# Mutating an antibody Fv against an IS3 family transposase

The target was an IS3 family transposase from Gammaproteobacteria.

Target sequence: HHPDKRCARAQRDDWLKTEIQRVYDENHQVYGVRKVWRQLLREGIRVARCTVARLMAVMGLAGVLRGKKVRTT

Starting Fv, numbered sequentially along each chain: VH: EVQLVESGGGLVQPGGSLRLSCAASGYTSTYYDIHWVRQAPGKGLEWIGGIYPKSGTTIFSPKFKGRFTISADTSKNTAYLQMNSLRAEDTAVYYCARDYRHHAFDYWGQGTLVTVSS VL: DIQMTQSPSSLSASVGDRVTITCRASSSVDDNYLHWYQQKPGKAPKLLIYSASTLYSGVPSRFSGSRSGTDFTLTISSLQPEDFATYYCQQAGPDSTFGQGTKVEIK

Backbone model:
């Protein structure tokens, strides 16, 4: 087991969460994973899209999907 | 007009606990992180950690994780630093600071002195 | 963790001199997360430069920041009496660290 690697990943994850939350809130809380990820890259934060997806899921953040707000069936 | 005001500093014995407060005012956004930075007498600056008040998400220097915790009360626009198991080496002026961008700190409080002495 | 080593630790200079302070990172630091502060005795630090080279609002234009490799540089083009202070760099990655400081004394 690799506790040093786990501690460093957890610390980076916490740091990324602050950036993700900021970007989400600055964009009216409607950005999904792709838009948050693209904005982070534009700001010079190098992160995998899957990492952003994982962290947003843990944080309970989701984008607004056009036409998916209420089921029509 | 942005103001950060620290409070709660004082004299405490080793092994004791103390909670510092950082009251923020004068800006229209709740999106700014609040960070804690300390400075021992005659020494340099040392980052402790920060919190995004809206979500409660925290980041910490590994040195302090476990002994110190950071929380916020958004209804009072106040962040807190809880310090436990205090040691003489924790004697310092404690500042809170507003995270402007990329964790650059553009507004700082005046600092509150914590003295840990037996 | 990333250690930031400032040089020199102190210096003395005359009004009008060009002053250069260097902060060397022990490993790669993104420009966006390198910042410079000024601190006068008994006062909280003030932000001078963020993201390596961007001047913070209200800071005089004689202050500038630049990078060469792992060396980040703060320059005061013409030192003024009010620039007597200690200067710190900060790398603001996940384990944020400050340099140890550079004290600038006016002759």
């Amino acid at each position: 087991h690799h506790p040093d690697k786990r501690c460093a990943r957890a610390q980076r994850d916490d740091w990324l969460k602050t950036e993700i939350q900021r970007v989400y809130d600055e964009n009216h809380q409607v950005y999904g994973v792709r838009k948050v990820w693209r904005q982070l890259l534009r700001e010079g934060i190098r992160v995998a899209r899957c990492t952003v997806a994982r962290l947003m899921a843990v944080m309970g953040l989701a984008g607004v999907l056009r036409g998916k707000k209420v089921r029509t069936t | 007009e942005v103001q950060l005001v620290e409070s709660g500093g004082g004299l405490v014995q080793p092994g004791g606990s103390l909670r510092l407060s950082c009251a923020a005012s004068g800006y229209t956004s709740t999106y700014y992180d609040i960070h804690w930075v300390r400075q021992a007498p005659g020494k340099g600056l040392e980052w402790i950690g920060g919190i995004y008040p809206k979500s409660g998400t925290t980041i910490f220097s590994p040195k302090f994780k476990g002994r110190f915790t950071i929380s916020a009360d958004t209804s009072k626009n106040t962040a807190y630093l809880q310090m436990n198991s205090l040691r003489a080496e924790d004697t310092a002026v404690y500042y809170c600071a507003r995270d402007y961008r990329h964790h650059a700190f553009d507004y700082w409080g005046q600092g509150t002195l914590v003295t840990v002495s037996s | 963790d990333i250690q930031m080593t400032q040089s020199p630790s102190s210096l003395s200079a005359s009004v009008g001199d060009r002053v250069t302070i260097t902060c060397r990172a022990s490993s790669s630091v993104d420009d966006n997360y390198l910042h410079w502060y000024q601190q006068k005795p008994g006062k909280a630090p003030k932000l001078l430069i963020y993201s390596a080279s961007t001047l913070y609002s209200g800071v005089p234009s004689r202050f500038s920041g630049s990078r060469s490799g792992t060396d980040f540089t703060l320059t005061i083009s013409s030192l003024q009496p009010e620039d007597f202070a200690t200067y710190y760099c900060q790398q603001a990655g996940p384990d944020s660290t400050f340099g140890q400081g550079t004290k600038v004394e006016i002759k």

All structures and binding outcomes described here were predicted by computation, and none was measured.

## Variant 1: light P94L

There was reason to expect that light P94L, in CDR-L3, weakened binding. Neither the variant nor the starting design could be placed reliably on the target, so contacts offered no explanation. Proline restricts the backbone, and leucine may have loosened a useful loop shape. The starting design remained the reference, the best design so far.

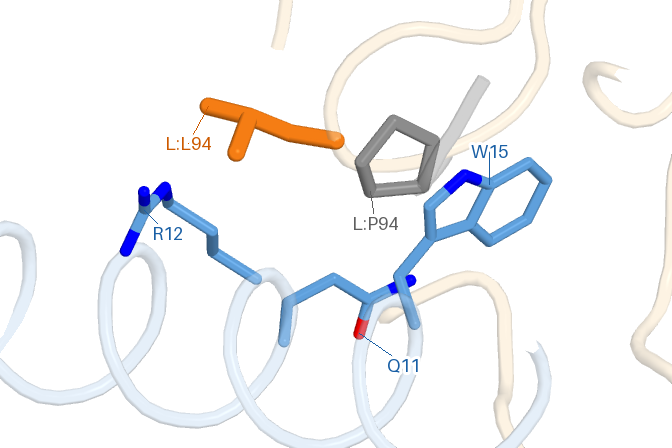
Light P94L is shown near target Q11, R12 and W15, with the old side chain in gray, the new one in orange and target residues in blue. Only one of the repeated predictions is pictured each time, with dashes for its possible hydrogen bonds; a bond that most other predictions lack is treated as absent in the text.

## Variant 2: light G93Q and D95K

As for light G93Q and D95K, both in CDR-L3, the Fv ended up with poorer predicted binding. One mutation gave a flexible glycine position a side chain, and the other reversed a charge. The binding mode was still uncertain, and the loss could not be assigned to either alone. Both were discarded.

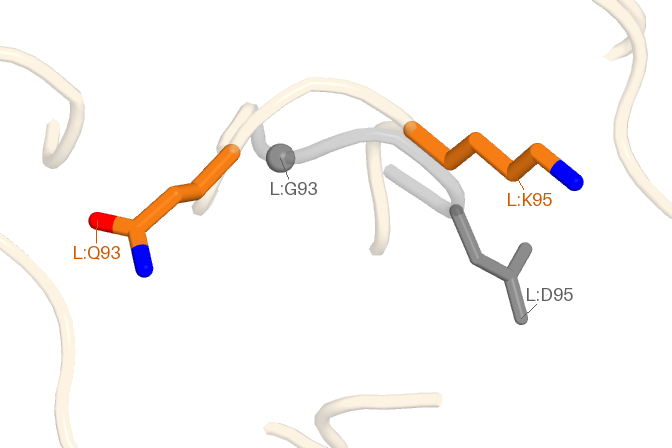
Light G93Q and D95K are shown with the old binder laid onto the new pose, where no target residue is near enough to draw.

## Variant 3: heavy H103I

The prediction for heavy H103I, in CDR-H3, was a probable loss in affinity. Isoleucine lacks the hydrogen-bonding nitrogens of histidine, so the position may have needed a polar group, although neither complex was modelled well enough to show this. Histidine was retained.

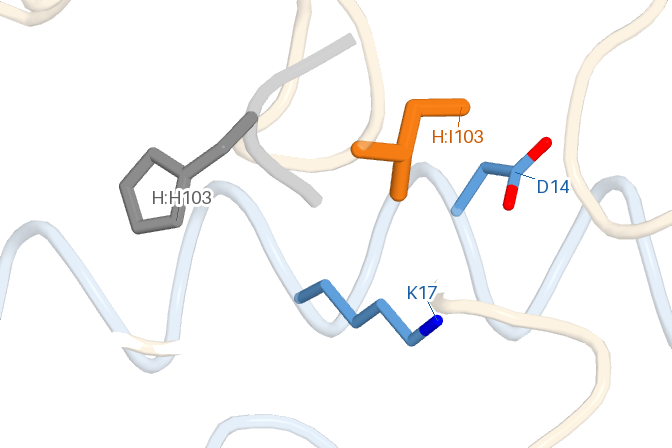
Heavy H103I is shown near target D14 and K17, with the old binder laid onto the new pose.

## Variant 4: light D30S and N32K

Relative to the reference, light D30S and N32K were together predicted to be neutral for binding. Removing a carboxylate and adding a lysine made CDR-L1 more positive, to no apparent benefit. Without a dependable model of either complex, two harmless mutations could not be distinguished from two that cancelled. The pair was not carried forward.

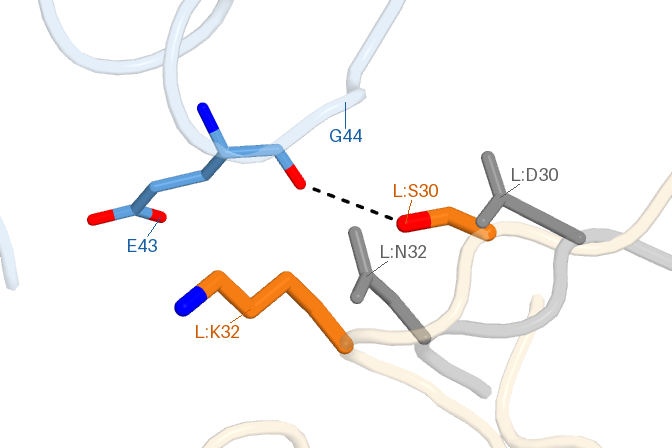
Light D30S and N32K are shown beside target E43 and G44.

## Variant 5: heavy Y31F

Heavy Y31F, in CDR-H1, was expected to strengthen binding. The mutation removed a hydroxyl and kept the aromatic ring, and the Fv could now be placed on the target with confidence. Heavy F31 itself made no consistent contact with the target, so the benefit may have been indirect, perhaps through loop shape. This variant became the reference.

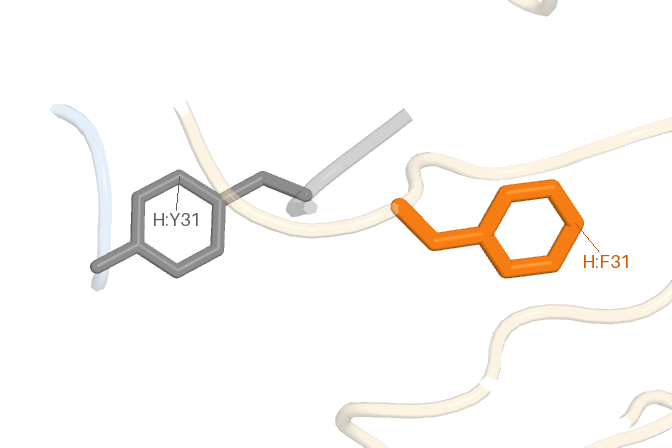
Heavy Y31F is shown with the old binder laid onto the new pose and no target residue close enough to include.

## Variant 6: heavy R101Y

With heavy R101Y, in CDR-H3, the Fv was predicted to bind about as well as before. The arginine had only grazed target E26, and the tyrosine made similarly faint contact with target R22 and E26. Neither side chain seemed engaged enough for the exchange of a positive charge for a ring to matter. The reference kept arginine.

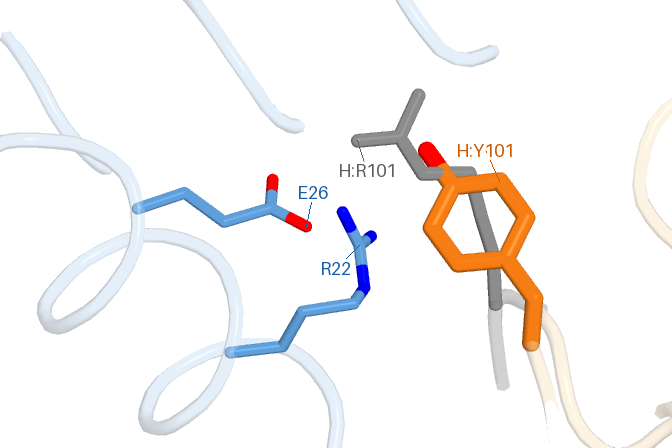
Heavy R101Y is shown with target R22 and E26.

## Variant 7: heavy K54T

Heavy K54T, in CDR-H2, probably made no real difference to computed affinity. The lysine had rested against target Q21 and D25, forming a salt bridge with the latter. Threonine kept only the Q21 contact, while light D30 gained packing against target G44. Either the salt bridge contributed little, as is common for exposed ion pairs, or the new contact offset its loss. The reference was unchanged.

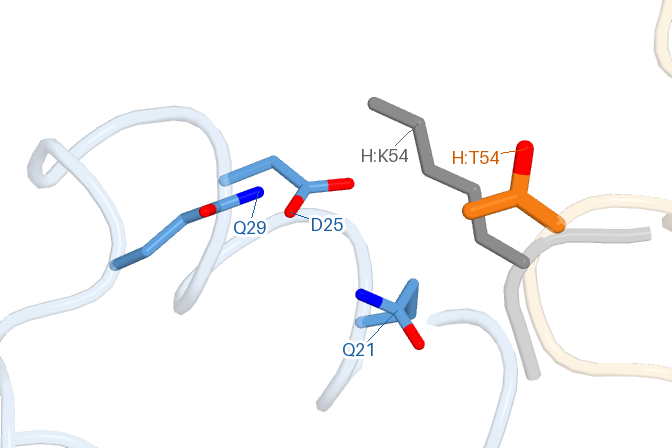
Heavy K54T is shown with target Q21, D25 and Q29.

## Variant 8: heavy Y52N

Compared with the reference, heavy Y52N, in CDR-H2, was predicted to be detrimental to binding. The tyrosine had lain against T18 on a target helix, and with asparagine the Fv no longer had a well-defined placement. A short, polar amide was probably a poor substitute for the broad surface of the ring. The mutation was rejected.

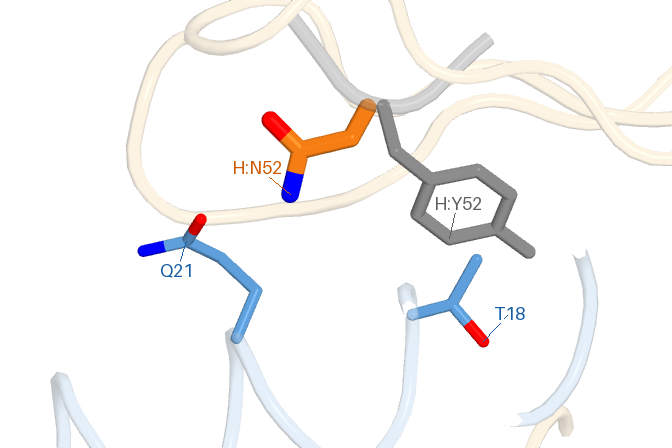
Heavy Y52N is shown near target T18 and Q21.

## Variant 9: light G93F

There was reason to expect that light G93F, in CDR-L3, made binding much weaker. The glycine had just brushed target W15, whereas the variant gave no reliable complex. Together with the loss in variant 2, which included glutamine here, this suggested that the loop needed the small size or backbone freedom of glycine. Glycine stayed.

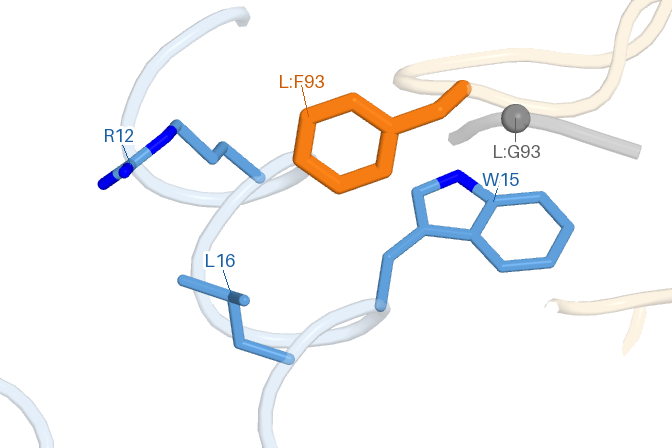
Light G93F is shown with target R12, W15 and L16.

## Variant 10: heavy S55P and light D30S

As for heavy S55P in CDR-H2 and light D30S in CDR-L1, the Fv ended up with far better predicted binding. Heavy S55 had contacted only target Q21, but proline nestled against target K17, Q21 and M59. Its nonpolar ring plausibly suited the methionine and the aliphatic parts of the other side chains, and may also have stiffened the loop.

Light D30 had only skimmed target E43 and G44, whereas serine hydrogen-bonded to the E43 backbone and sat against G44. Removing a negative charge near a glutamate may have eased this approach. Light D30S had also appeared in neutral variant 4, but neither mutation was tested alone, so the credit belonged to the pair. Both entered the reference.

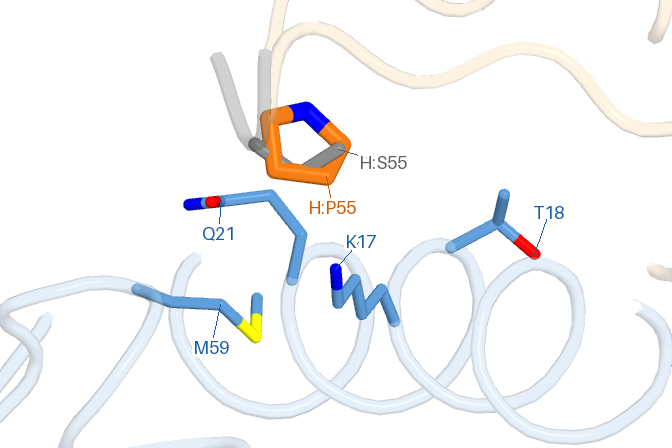
Heavy S55P is shown with target K17, T18, Q21 and M59.

## Variant 11: heavy Y52L

The modelling of heavy Y52L pointed to a probable loss in affinity. Leucine preserved the contact with target T18, and heavy T57 gained packing against target D14 and T18. Meanwhile, heavy R101 lost its salt bridge with target E26, along with an unfavorable approach to target R22. These mixed changes did not establish a cause, but they suggested that hydrophobic contact with T18 was not enough to replace the ring. Tyrosine was retained.

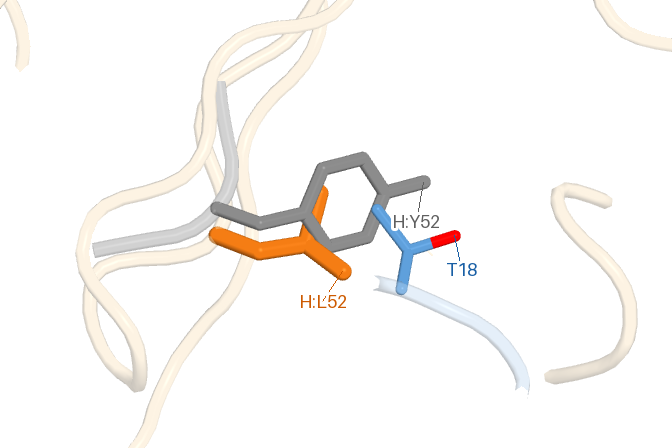
Heavy Y52L is shown beside target T18.

## Variant 12: light N32Y

Relative to the reference, light N32Y, in CDR-L1, was predicted to benefit binding. The asparagine had hydrogen-bonded to the backbone of target E43, and tyrosine instead lay against that residue. In CDR-H3, heavy H102 gained hydrogen bonds to target R22 and E43, as well as packing against R22. The larger side chain may therefore have helped to seat a neighboring loop, repaying the lost hydrogen bond. This variant became the reference.

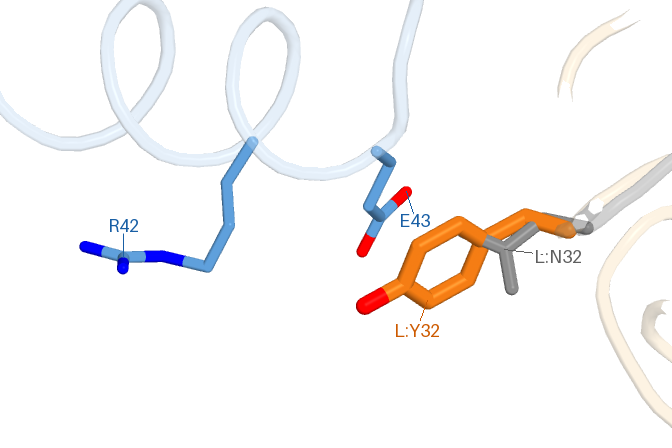
Light N32Y is shown with target R42 and E43.

## Variant 13: heavy Y52D

Heavy Y52D was expected to weaken binding greatly. Where tyrosine had rested on target T18, aspartate left the Fv without a trustworthy placement. Like asparagine and leucine, it lacked the aromatic ring. It also introduced a charge that is costly to remove from water, which may explain the larger loss. The reference stood.

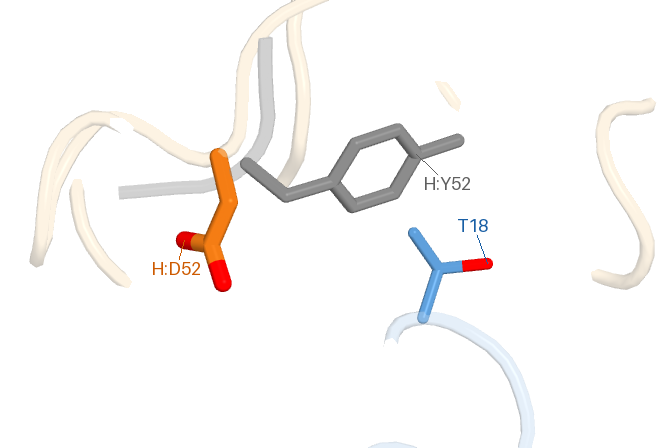
Heavy Y52D is shown near target T18, with the variant laid onto the earlier design's pose.

## Variant 14: heavy Y52D and T57S

With heavy Y52D and T57S, both in CDR-H2, the Fv was predicted to bind far worse. In the reference, heavy Y52 met target T18 and heavy T57 hydrogen-bonded to target D14. Serine kept a hydroxyl, but the variant's complex was too uncertain to show whether that bond survived. Y52D alone had produced a large loss, so little could be learned about T57S. Neither was adopted.

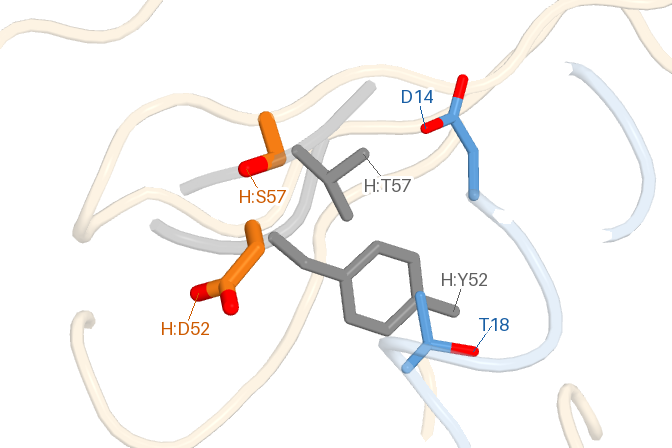
Heavy Y52D and T57S are shown near target D14 and T18, with the variant laid onto the earlier design's pose.

## Variant 15: heavy Y52D and K54R

The prediction for heavy Y52D with K54R was a large loss in affinity. Heavy K54 had contacted target Q21 and formed a salt bridge with target D25. Arginine conserved the positive charge in CDR-H2, yet no reliable binding mode emerged. Y52D again seemed sufficient to explain the result, and K54R did not rescue it. Both were discarded.

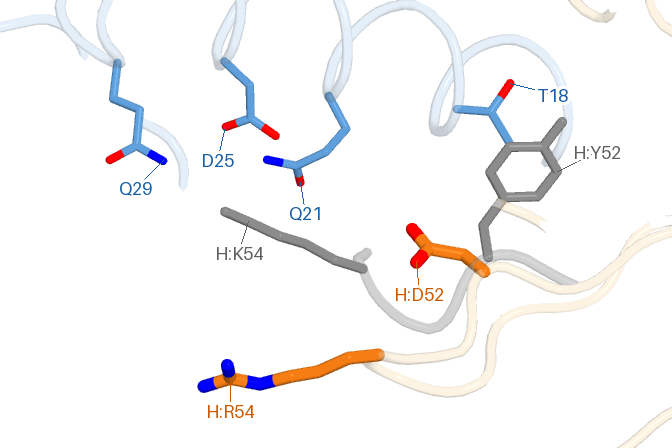
Heavy Y52D and K54R are shown near target T18, Q21, D25 and Q29, with the variant laid onto the earlier design's pose.

## The final design

Variant 12 was the best design overall, carrying heavy Y31F and S55P and light D30S and N32Y. It had a confidently modelled interface and was predicted to bind far better than the starting Fv.

Final sequence: VH: EVQLVESGGGLVQPGGSLRLSCAASGYTSTFYDIHWVRQAPGKGLEWIGGIYPKPGTTIFSPKFKGRFTISADTSKNTAYLQMNSLRAEDTAVYYCARDYRHHAFDYWGQGTLVTVSS VL: DIQMTQSPSSLSASVGDRVTITCRASSSVSDYYLHWYQQKPGKAPKLLIYSASTLYSGVPSRFSGSRSGTDFTLTISSLQPEDFATYYCQQAGPDSTFGQGTKVEIK

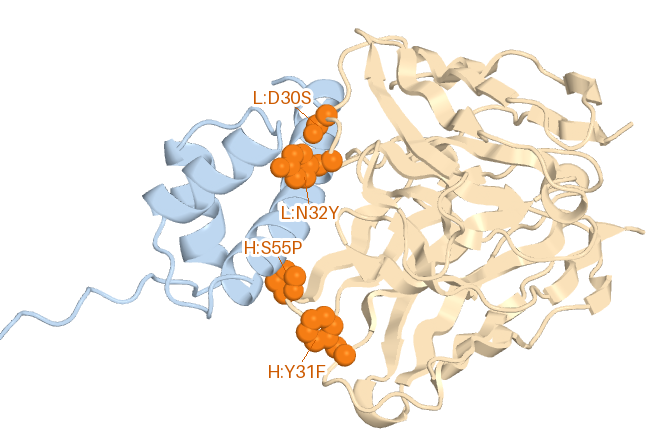
The final complex is shown with the target in pale blue, the binder in pale orange and the side chains that differ from the start as orange spheres.

## What the predictions favored for this target

The modelled site was mostly helical. In CDR-H2, the predictions favored an aromatic heavy Y52 against target T18 and, as part of a paired change, a compact, nonpolar heavy P55 against target K17, Q21 and M59. In CDR-L1, they favored that pair's small, neutral light S30 and an aromatic light Y32 around target E43 and G44. Phenylalanine was preferred to tyrosine at heavy position 31, for reasons the contacts did not reveal.

Hydrogen-bonding side chains met the charged middle of the site: heavy H102 bonded to target R22 and E43, heavy H103 to target T18 and E19, and light Y33 to target E19 and R22. Target W15 drew backbone hydrogen bonds from light A92 and G93, and packing from light Y33, light P94 and heavy I59. Of these binder positions, only heavy H103 and light G93 and P94 were probed by mutation.

The predictions argued against replacing heavy Y52, above all with aspartate, against bulk at light G93, and against leucine at light P94 or isoleucine at heavy H103. The positive charges at heavy K54 and R101 appeared dispensable when tested. Overall, the target seemed to reward close packing and well-placed hydrogen bonds more than charge pairing.